# Reading an antibody interface on a RelE/ParE-family toxin

The target is a RelE/ParE-family toxin from Chryseobacterium, the toxin half of a type II toxin-antitoxin system. The binder is an antibody Fv, a paired heavy and light variable domain.

Target sequence: MKSAVNMLIEITEKAEQDLEKIDEYLLNRWNNKVLINFYDQLESVLENIASGKIVYQSFENSDYSKVLISKHNTLVYHKSLEKITILRIINNFQSEEKKKL

Starting design: VH: QVQLVQSGAEVKKPGASVKVSCKASGYTNFRYVISWVRQAPGQGIEWMGWIDYKSGATNYAQKVQGRVTMTTDRSTSTAYMDLRSLRSDDTAVYYCARDFAPSPDVIPHFLQLRVWGQGTTVTVSS VL: DVVMTQSPLSLPVTLGQPASISCRSSQSLLDSDGLTFLNWFQQRPGQSPRRLIYKASNRASGVPDRFSGSGSGTDFTLKISRVEAEDVGFYYCMQNLQLPLTFGGGTKVEIK

In silico complex, binder last:
Amino acid sequence: MKSAVNMLIEITEKAEQDLEKIDEYLLNRWNNKVLINFYDQLESVLENIASGKIVYQSFENSDYSKVLISKHNTLVYHKSLEKITILRIINNFQSEEKKKL
Amino acid sequence: QVQLVQSGAEVKKPGASVKVSCKASGYTNFRYVISWVRQAPGQGIEWMGWIDYKSGATNYAQKVQGRVTMTTDRSTSTAYMDLRSLRSDDTAVYYCARDFAPSPDVIPHFLQLRVWGQGTTVTVSS
Amino acid sequence: DVVMTQSPLSLPVTLGQPASISCRSSQSLLDSDGLTFLNWFQQRPGQSPRRLIYKASNRASGVPDRFSGSGSGTDFTLKISRVEAEDVGFYYCMQNLQLPLTFGGGTKVEIK
Repeated sequence: MKSAVNMLIEITEKAEQDLEKIDEYLLNRWNNKVLINFYDQLESVLENIASGKIVYQSFENSDYSKVLISKHNTLVYHKSLEKITILRIINNFQSEEKKKL
Repeated sequence: QVQLVQSGAEVKKPGASVKVSCKASGYTNFRYVISWVRQAPGQGIEWMGWIDYKSGATNYAQKVQGRVTMTTDRSTSTAYMDLRSLRSDDTAVYYCARDFAPSPDVIPHFLQLRVWGQGTTVTVSS
Repeated sequence: DVVMTQSPLSLPVTLGQPASISCRSSQSLLDSDGLTFLNWFQQRPGQSPRRLIYKASNRASGVPDRFSGSGSGTDFTLKISRVEAEDVGFYYCMQNLQLPLTFGGGTKVEIK
């Protein structure tokens, strides 16, 4: 197994807003189980990206990548040699307008 | 892989203070919660409190309330635990542990102590 | 505070044989959403603890399948189906239903 490099994880203001909306939605409309499971899934995905174990899919033929966190959410990110930048955390069932970078 | 690296061993006299650092490489500006725990020689594990890395919000265990201050420095990806008015029964290995949780309203259900530092031995003796 | 009680305190085992560690909580660790907030940790000699099991029965990443957790309510068990030499060390249960987080007193597993 390739040793994990110390990758910095950054989050954009837009992605932070995405996550705040997800937190509010899950806390208000669902329960702790759903919220805990979402965070377990997100953390697993980020660990896989940082380790280099995942084959990345290009986002709209750009230098950005996307990966499913779950059926309901997609992570959009950019990875360089030393950091990962989280660009969006998209609800897969929202309108295309809300999915823009 | 994400790792937590703690500062080195400390020898202190009763009444002094100690400040242990915990550097988190990896997910440094994300919604982390850093718990601090300690393990006295030949004893079990005692939780001391948590700090929300991003907001700086804290929750301290009653046993150490008033003697502990936890802080973060996001520019260096480091969390700190400062324990004051040291006593001989504060002799322990101190660990940081990290979890991911919604900020700033951390509830214990997210605190699984997923990733641990290597430990910092603090010895308090006359 | 939730009191966590482990047994046995010391567990000498034979290589290749099963081992079982018990943990009891002073109150139910089951919440209204059906989750059980019980974790197991392994501490090998000279090392920091590592998480083995979370939510009573889920194995953490990288933990061999010979480790399993079971139980609900107040009574929990960690099982090792076939003990290996590397399994020597201390095992702790921990509840994260409420603060403060509290641990069992630990069980020392050693090869006899």

Residues were numbered sequentially along each chain. The prefixes H: and L: mark the binder's heavy and light chains; residues without a prefix belong to the target. All structures and outcomes here were computed, so each one is a predicted change in binding and not a measurement.

## The target's face

The site was mostly helical. Acidic residues (Glu16, Glu20, Asp23, Asp40, Glu43, Glu47) lay among greasy ones (Leu19, Leu27, Leu35, Ile36, Leu46) and the aromatic Tyr39. Lys33 added a positive charge, Asn31 and Asn32 sat in a loop, and a strand ran through Ile9 and Ile11. The starting design's placement on this face was not modelled with confidence.

## The heavy chain's third loop

One variant carried H:Arg98→Lys + H:Ile107→Val, both in CDR-H3. It was predicted to be harmless, no better and no worse than the starting design, which stayed the working design. Both changes were conservative: one kept a positive charge, the other trimmed a greasy side chain. With no reliable placement before or after, contacts could not explain the result.

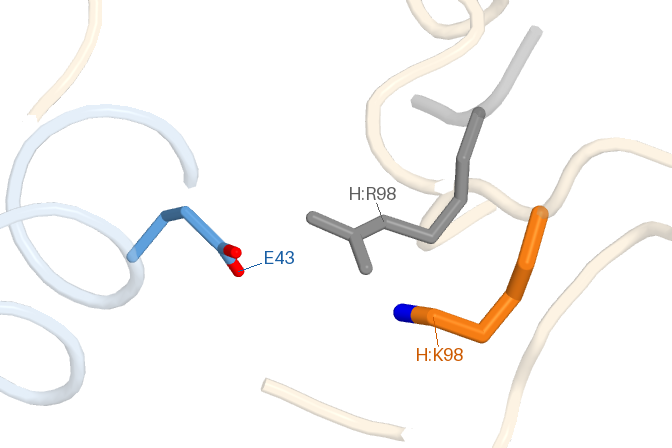
H:Arg98→Lys near target Glu43, with the old side chain in gray, the new one in orange and the target in blue. These views use one predicted model apiece and draw its polar contacts as dashes; only those that persist from model to model count as bonds in the text.

The next variant was H:Ser103→Pro, in the same loop. It ranked better and became the working design. What the serine had done was unclear, but the proline was modelled against target Leu35. A likely reason is that proline's nonpolar ring suits a leucine better than serine's small polar group does.

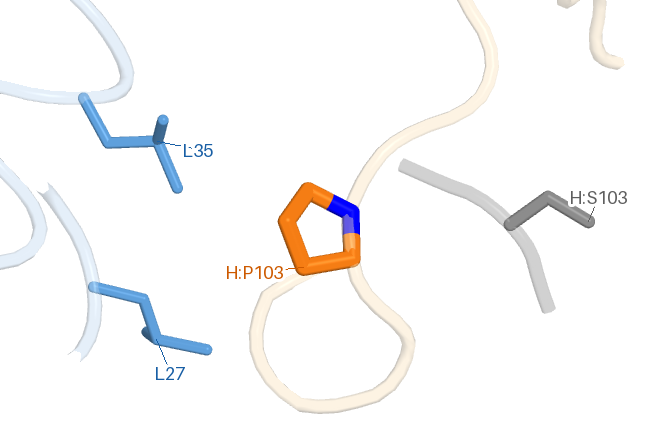
H:Ser103→Pro, shown with target Leu27 and Leu35.

## The light chain's first loop and its surroundings

A variant then joined H:Arg98→Val + L:Leu35→Lys, pairing CDR-H3 with CDR-L1. It ranked far worse and was dropped. In the working design, H:Arg98 formed a salt bridge with target Glu43, and L:Leu35 nestled against Lys33 and Ile36. Neither new side chain could be placed reliably. Valine cannot replace the lost charge pairing, which may have contributed, but this variant could not divide the blame between its two changes.

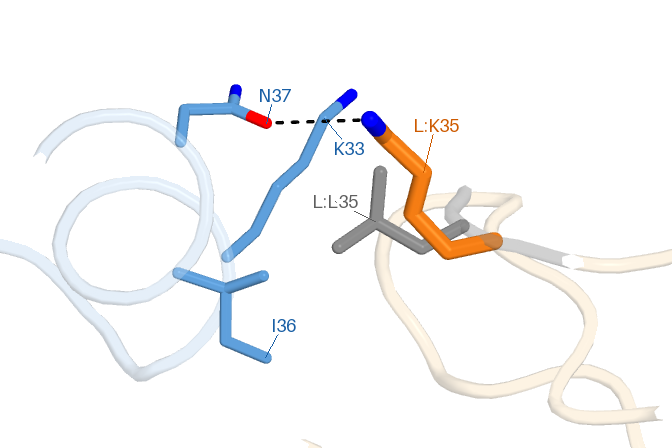
L:Leu35→Lys beside target Lys33, Ile36 and Asn37.

H:Ala57→Asp, in CDR-H2, was predicted to make no real difference, and the working design stood. Neither the alanine nor the aspartate held a lasting contact with the target, which fits a position at some distance from the interface.

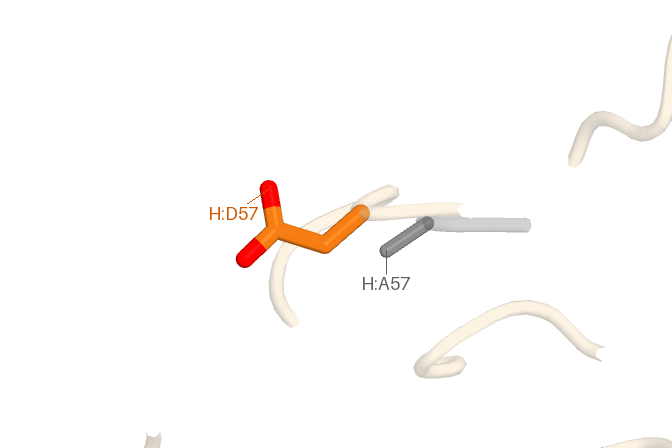
H:Ala57→Asp in CDR-H2, with no target residue close enough to be drawn.

L:Asp33→Lys, in CDR-L1, was predicted to diminish binding, so the aspartate was kept. It had rested against target Asn31, whereas the lysine had no dependable placement. The change reversed the charge close to target Lys33, and repulsion between the two lysines is a plausible cause.

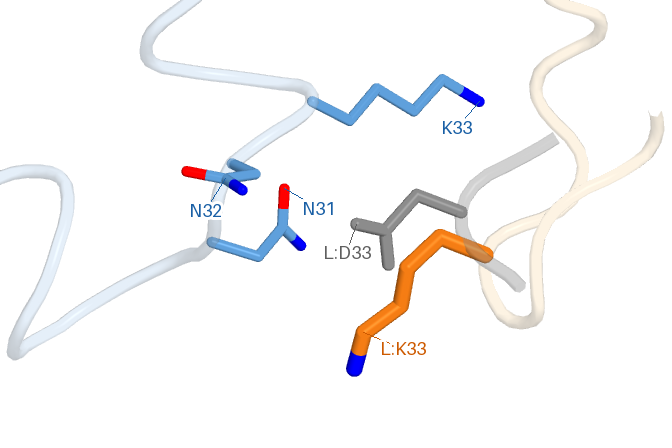
L:Asp33→Lys near target Asn31, Asn32 and Lys33.

L:Leu35→Arg tested the neighboring CDR-L1 position by itself. It ranked worse, and the leucine stayed. The contacts of L:Leu35 with Lys33 and Ile36 gave way to an uncertain pose. A positive side chain probably suits this spot poorly, since it faces another positive charge and a greasy isoleucine.

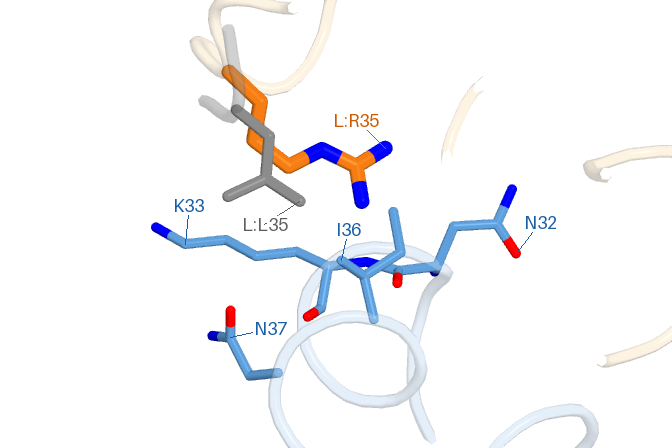
L:Leu35→Arg among target Asn32, Lys33, Ile36 and Asn37.

L:Phe37→Leu, also in CDR-L1, was predicted to be helpful and became the working design. Its contacts would not have suggested so. The phenylalanine had packed against target Ile36, while the leucine held no lasting contact. Elsewhere, H:Phe110 lost its packing on Tyr39, and L:Leu35 lost its packing on Ile36. The contacts leave this gain unexplained.

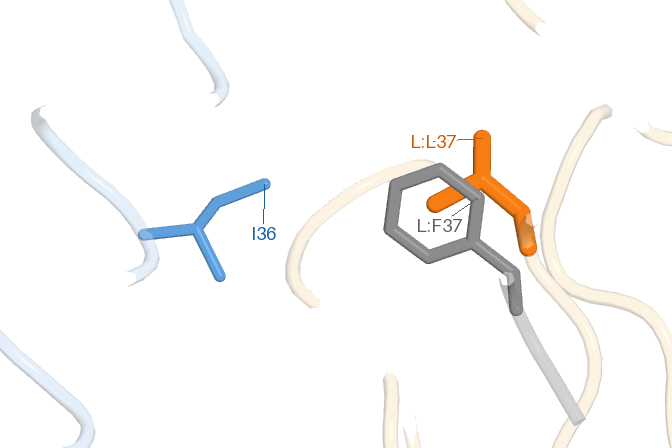
L:Phe37→Leu beside target Ile36.

## The aromatic side chains of CDR-H3

H:Phe100→Arg was predicted to be strongly harmful, and the phenylalanine was retained. Its ring had lain against target Tyr39 and Glu43; the arginine's position was unresolved. Although an acidic residue was nearby, arginine's charge apparently did not make up for the lost aromatic packing on Tyr39.

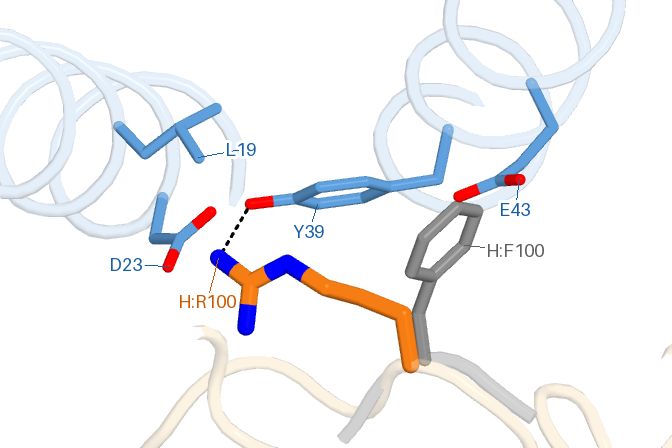
H:Phe100→Arg facing target Leu19, Asp23, Tyr39 and Glu43.

H:Phe110→Trp ranked worse, leaving the working design unchanged. H:Phe110 had packed on target Leu35 and Ile36, but the tryptophan could not be placed with confidence. Tryptophan is also greasy and aromatic, so its extra bulk is the likelier problem.

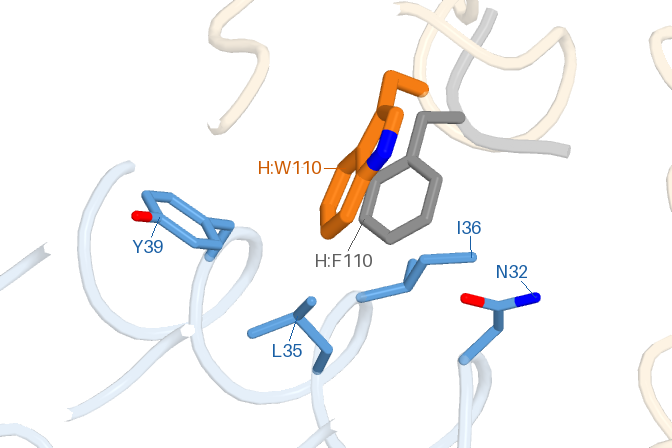
H:Phe110→Trp near target Asn32, Leu35, Ile36 and Tyr39.

## The heavy chain's first loop

H:Thr28→Lys + H:Arg31→Lys, both in CDR-H1, were predicted to boost binding, and this variant became the working design. H:Thr28 had made only glancing contact with target Ile9, Glu10 and Ile11. H:Lys28 packed against Glu10, and its backbone hydrogen-bonded to the backbone of Ile9. H:Arg31 had formed a salt bridge with Asp23, yet H:Lys31 held no lasting contact. Nearby, H:Phe30 exchanged packing on Leu19 for packing on Ile9 and Leu46, and H:Ser25 lost a hydrogen bond to Asn6. A positive charge beside Glu10 may have helped, but the two changes were not separated.

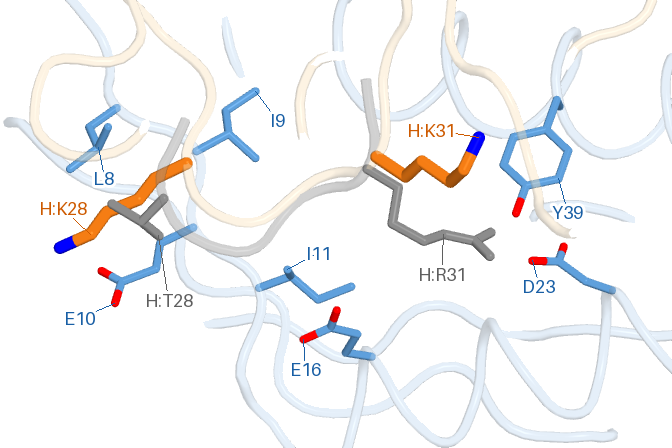
H:Thr28→Lys + H:Arg31→Lys near target Leu8, Ile9, Glu10, Ile11, Glu16, Asp23 and Tyr39.

## The acidic helices and the center

H:Pro102→Val + L:Tyr54→Lys combined a CDR-H3 change with one in the light-chain framework. The variant ranked better and was carried forward. H:Pro102 had touched target Asp23, Leu35 and Tyr39; H:Val102 kept only Tyr39. L:Tyr54 had packed on Asp40, and L:Lys54 did the same while adding a salt bridge. Elsewhere, H:Lys31 gained a salt bridge with Asp23 and packing on Leu19, H:Lys54 gained a salt bridge with Glu20, and H:His109 lost its packing on Ile36. The added charge pairing offers a reasonable explanation, though neither change was tested alone.

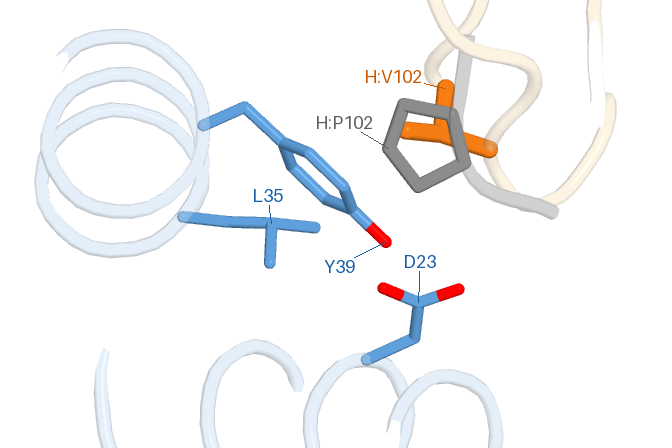
H:Pro102→Val beside target Asp23, Leu35 and Tyr39.

L:Leu35→Phe returned to CDR-L1. It was predicted to be harmful, so the leucine remained. Both side chains packed on target Lys33 and Ile36, and the only loss noted elsewhere was the packing of L:Lys54 on Asp40. Phenylalanine's greater bulk may have mattered, but the contacts do not settle it.

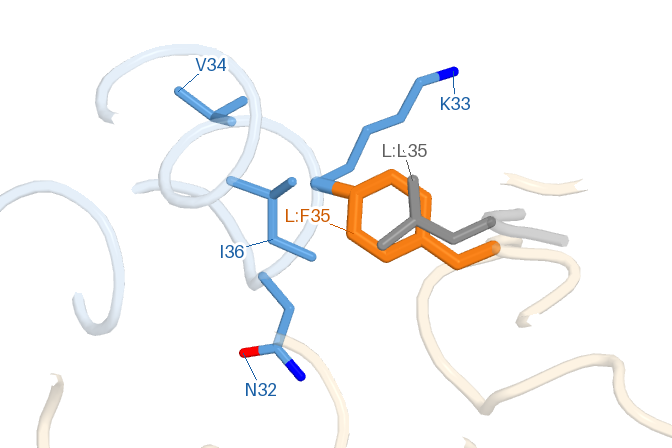
L:Leu35→Phe among target Asn32, Lys33, Val34 and Ile36.

H:Gly26→Arg + H:Val106→Thr paired CDR-H1 with CDR-H3. The variant ranked level with the working design, which was kept. H:Arg26 preserved the glycine's backbone-to-backbone hydrogen bond with target Ile9. It also packed on Ile9, hydrogen-bonded to the backbone of Met7 and formed a salt bridge with Glu47. H:Val106 had packed on Leu27 and Asn32, but the threonine held no lasting contact. Farther away, H:Tyr27, H:Phe30 and H:Arg98 gained contacts with Glu47, Glu10 and Glu43, while H:Lys31, H:Lys54 and H:Pro103 lost theirs with Leu19, Glu20 and Leu27. Gains and losses may simply have offset each other.

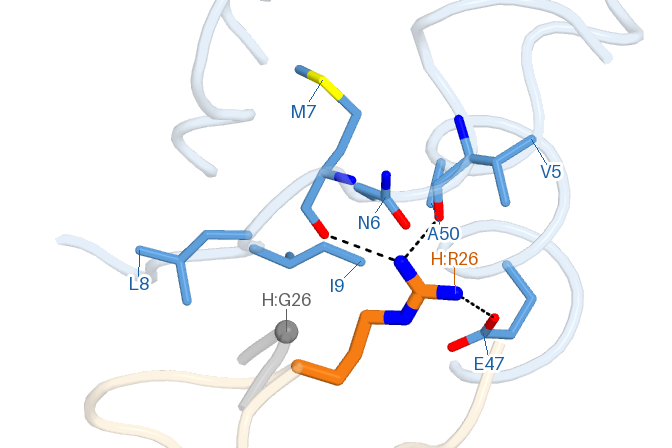
H:Gly26→Arg near target Val5, Asn6, Met7, Leu8, Ile9, Glu47 and Ala50.

H:Ala57→Asp + H:Pro108→Val + H:His109→Lys joined a CDR-H2 change to two in CDR-H3. Together they were predicted to be helpful, and the variant became the working design. Positions 57 and 108 had no lasting target contact before or after. H:His109 gave up a hydrogen bond to Asn32, leaving H:Lys109 with only passing contact with Asn32 and Ile36. Elsewhere, H:Lys54 gained packing on Glu16, and L:Asp33 gained a hydrogen bond to Asn32. These contacts do not show which change helped.

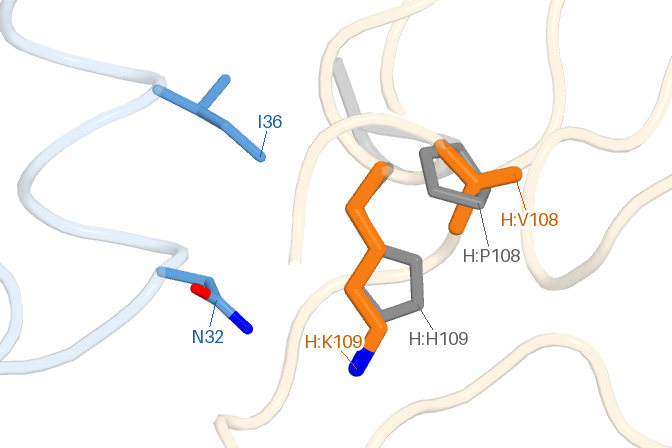
H:Pro108→Val + H:His109→Lys near target Asn32 and Ile36.

H:Val102→Asn + H:Phe110→Tyr placed two more polar side chains in CDR-H3. The variant ranked far worse and was not adopted. H:Val102 had packed on target Tyr39; H:Asn102 instead packed on and hydrogen-bonded to Asp23. H:Tyr110 gained a hydrogen bond to Asn32 and kept Leu35 and Ile36, but lost the phenylalanine's packing on Tyr39. H:Lys31 also lost its contacts with Leu19 and Tyr39, and H:Lys54 its packing on Glu16. The new polar contacts apparently did not repay the lost packing, though the two changes cannot be judged separately.

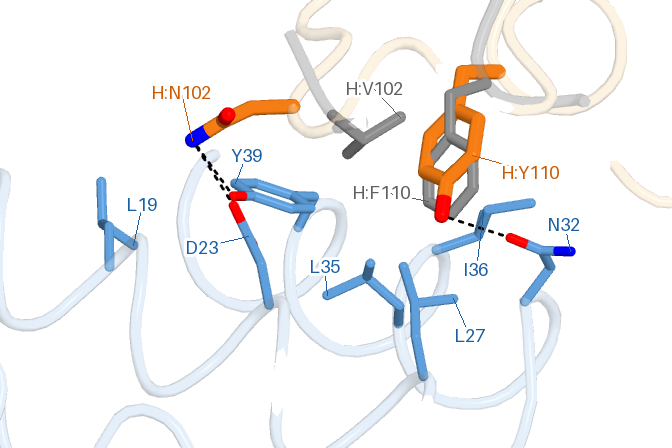
H:Val102→Asn + H:Phe110→Tyr among target Leu19, Asp23, Leu27, Asn32, Leu35, Ile36 and Tyr39.

## The assembled interface

The overall best was the variant with H:Asp57, H:Val108 and H:Lys109, built on the earlier changes that had been carried forward. It was predicted to bind far better than the starting design, and its interface was modelled with confidence.

Best design: VH: QVQLVQSGAEVKKPGASVKVSCKASGYKNFKYVISWVRQAPGQGIEWMGWIDYKSGDTNYAQKVQGRVTMTTDRSTSTAYMDLRSLRSDDTAVYYCARDFAVPPDVIVKFLQLRVWGQGTTVTVSS VL: DVVMTQSPLSLPVTLGQPASISCRSSQSLLDSDGLTLLNWFQQRPGQSPRRLIKKASNRASGVPDRFSGSGSGTDFTLKISRVEAEDVGFYYCMQNLQLPLTFGGGTKVEIK

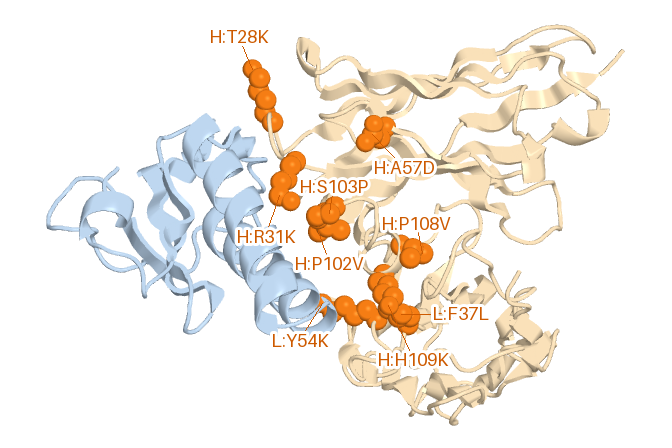
The whole complex, with the target in pale blue, the binder in pale orange and side chains that differ from the start as orange spheres.

## What this target wants from a binder

The predictions favored a greasy center ringed by positive charge. In the center, H:Phe100 and H:Phe110 covered Tyr39, Leu35 and Ile36. Arginine at 100 and tryptophan at 110 both ranked worse, so phenylalanine is the side chain to keep. H:Val102 and H:Pro103 added small nonpolar contacts; asparagine at 102 is best avoided, with the caution that it was tested only alongside another change.

On the light chain, position 35 favored leucine: arginine and phenylalanine each ranked worse alone, and lysine did so in a pair. Position 33 favored aspartate over lysine, and the aspartate hydrogen-bonded to Asn32 in the best design.

Around the center, the acidic residues called for lysine or arginine. H:Lys31 paired with Asp23, H:Lys54 with Glu16 and Glu20, H:Arg114 with Asp40 and Glu43, and L:Lys54 with Asp40. Lysines at H:31 and L:54 arrived in helpful pairs, so their individual worth remains unproven. Positive charge was no cure-all, however: it was predicted to hurt at H:100, L:33 and L:35. The predictions favor placing it beside acidic residues while leaving the greasy center and the surroundings of Lys33 undisturbed.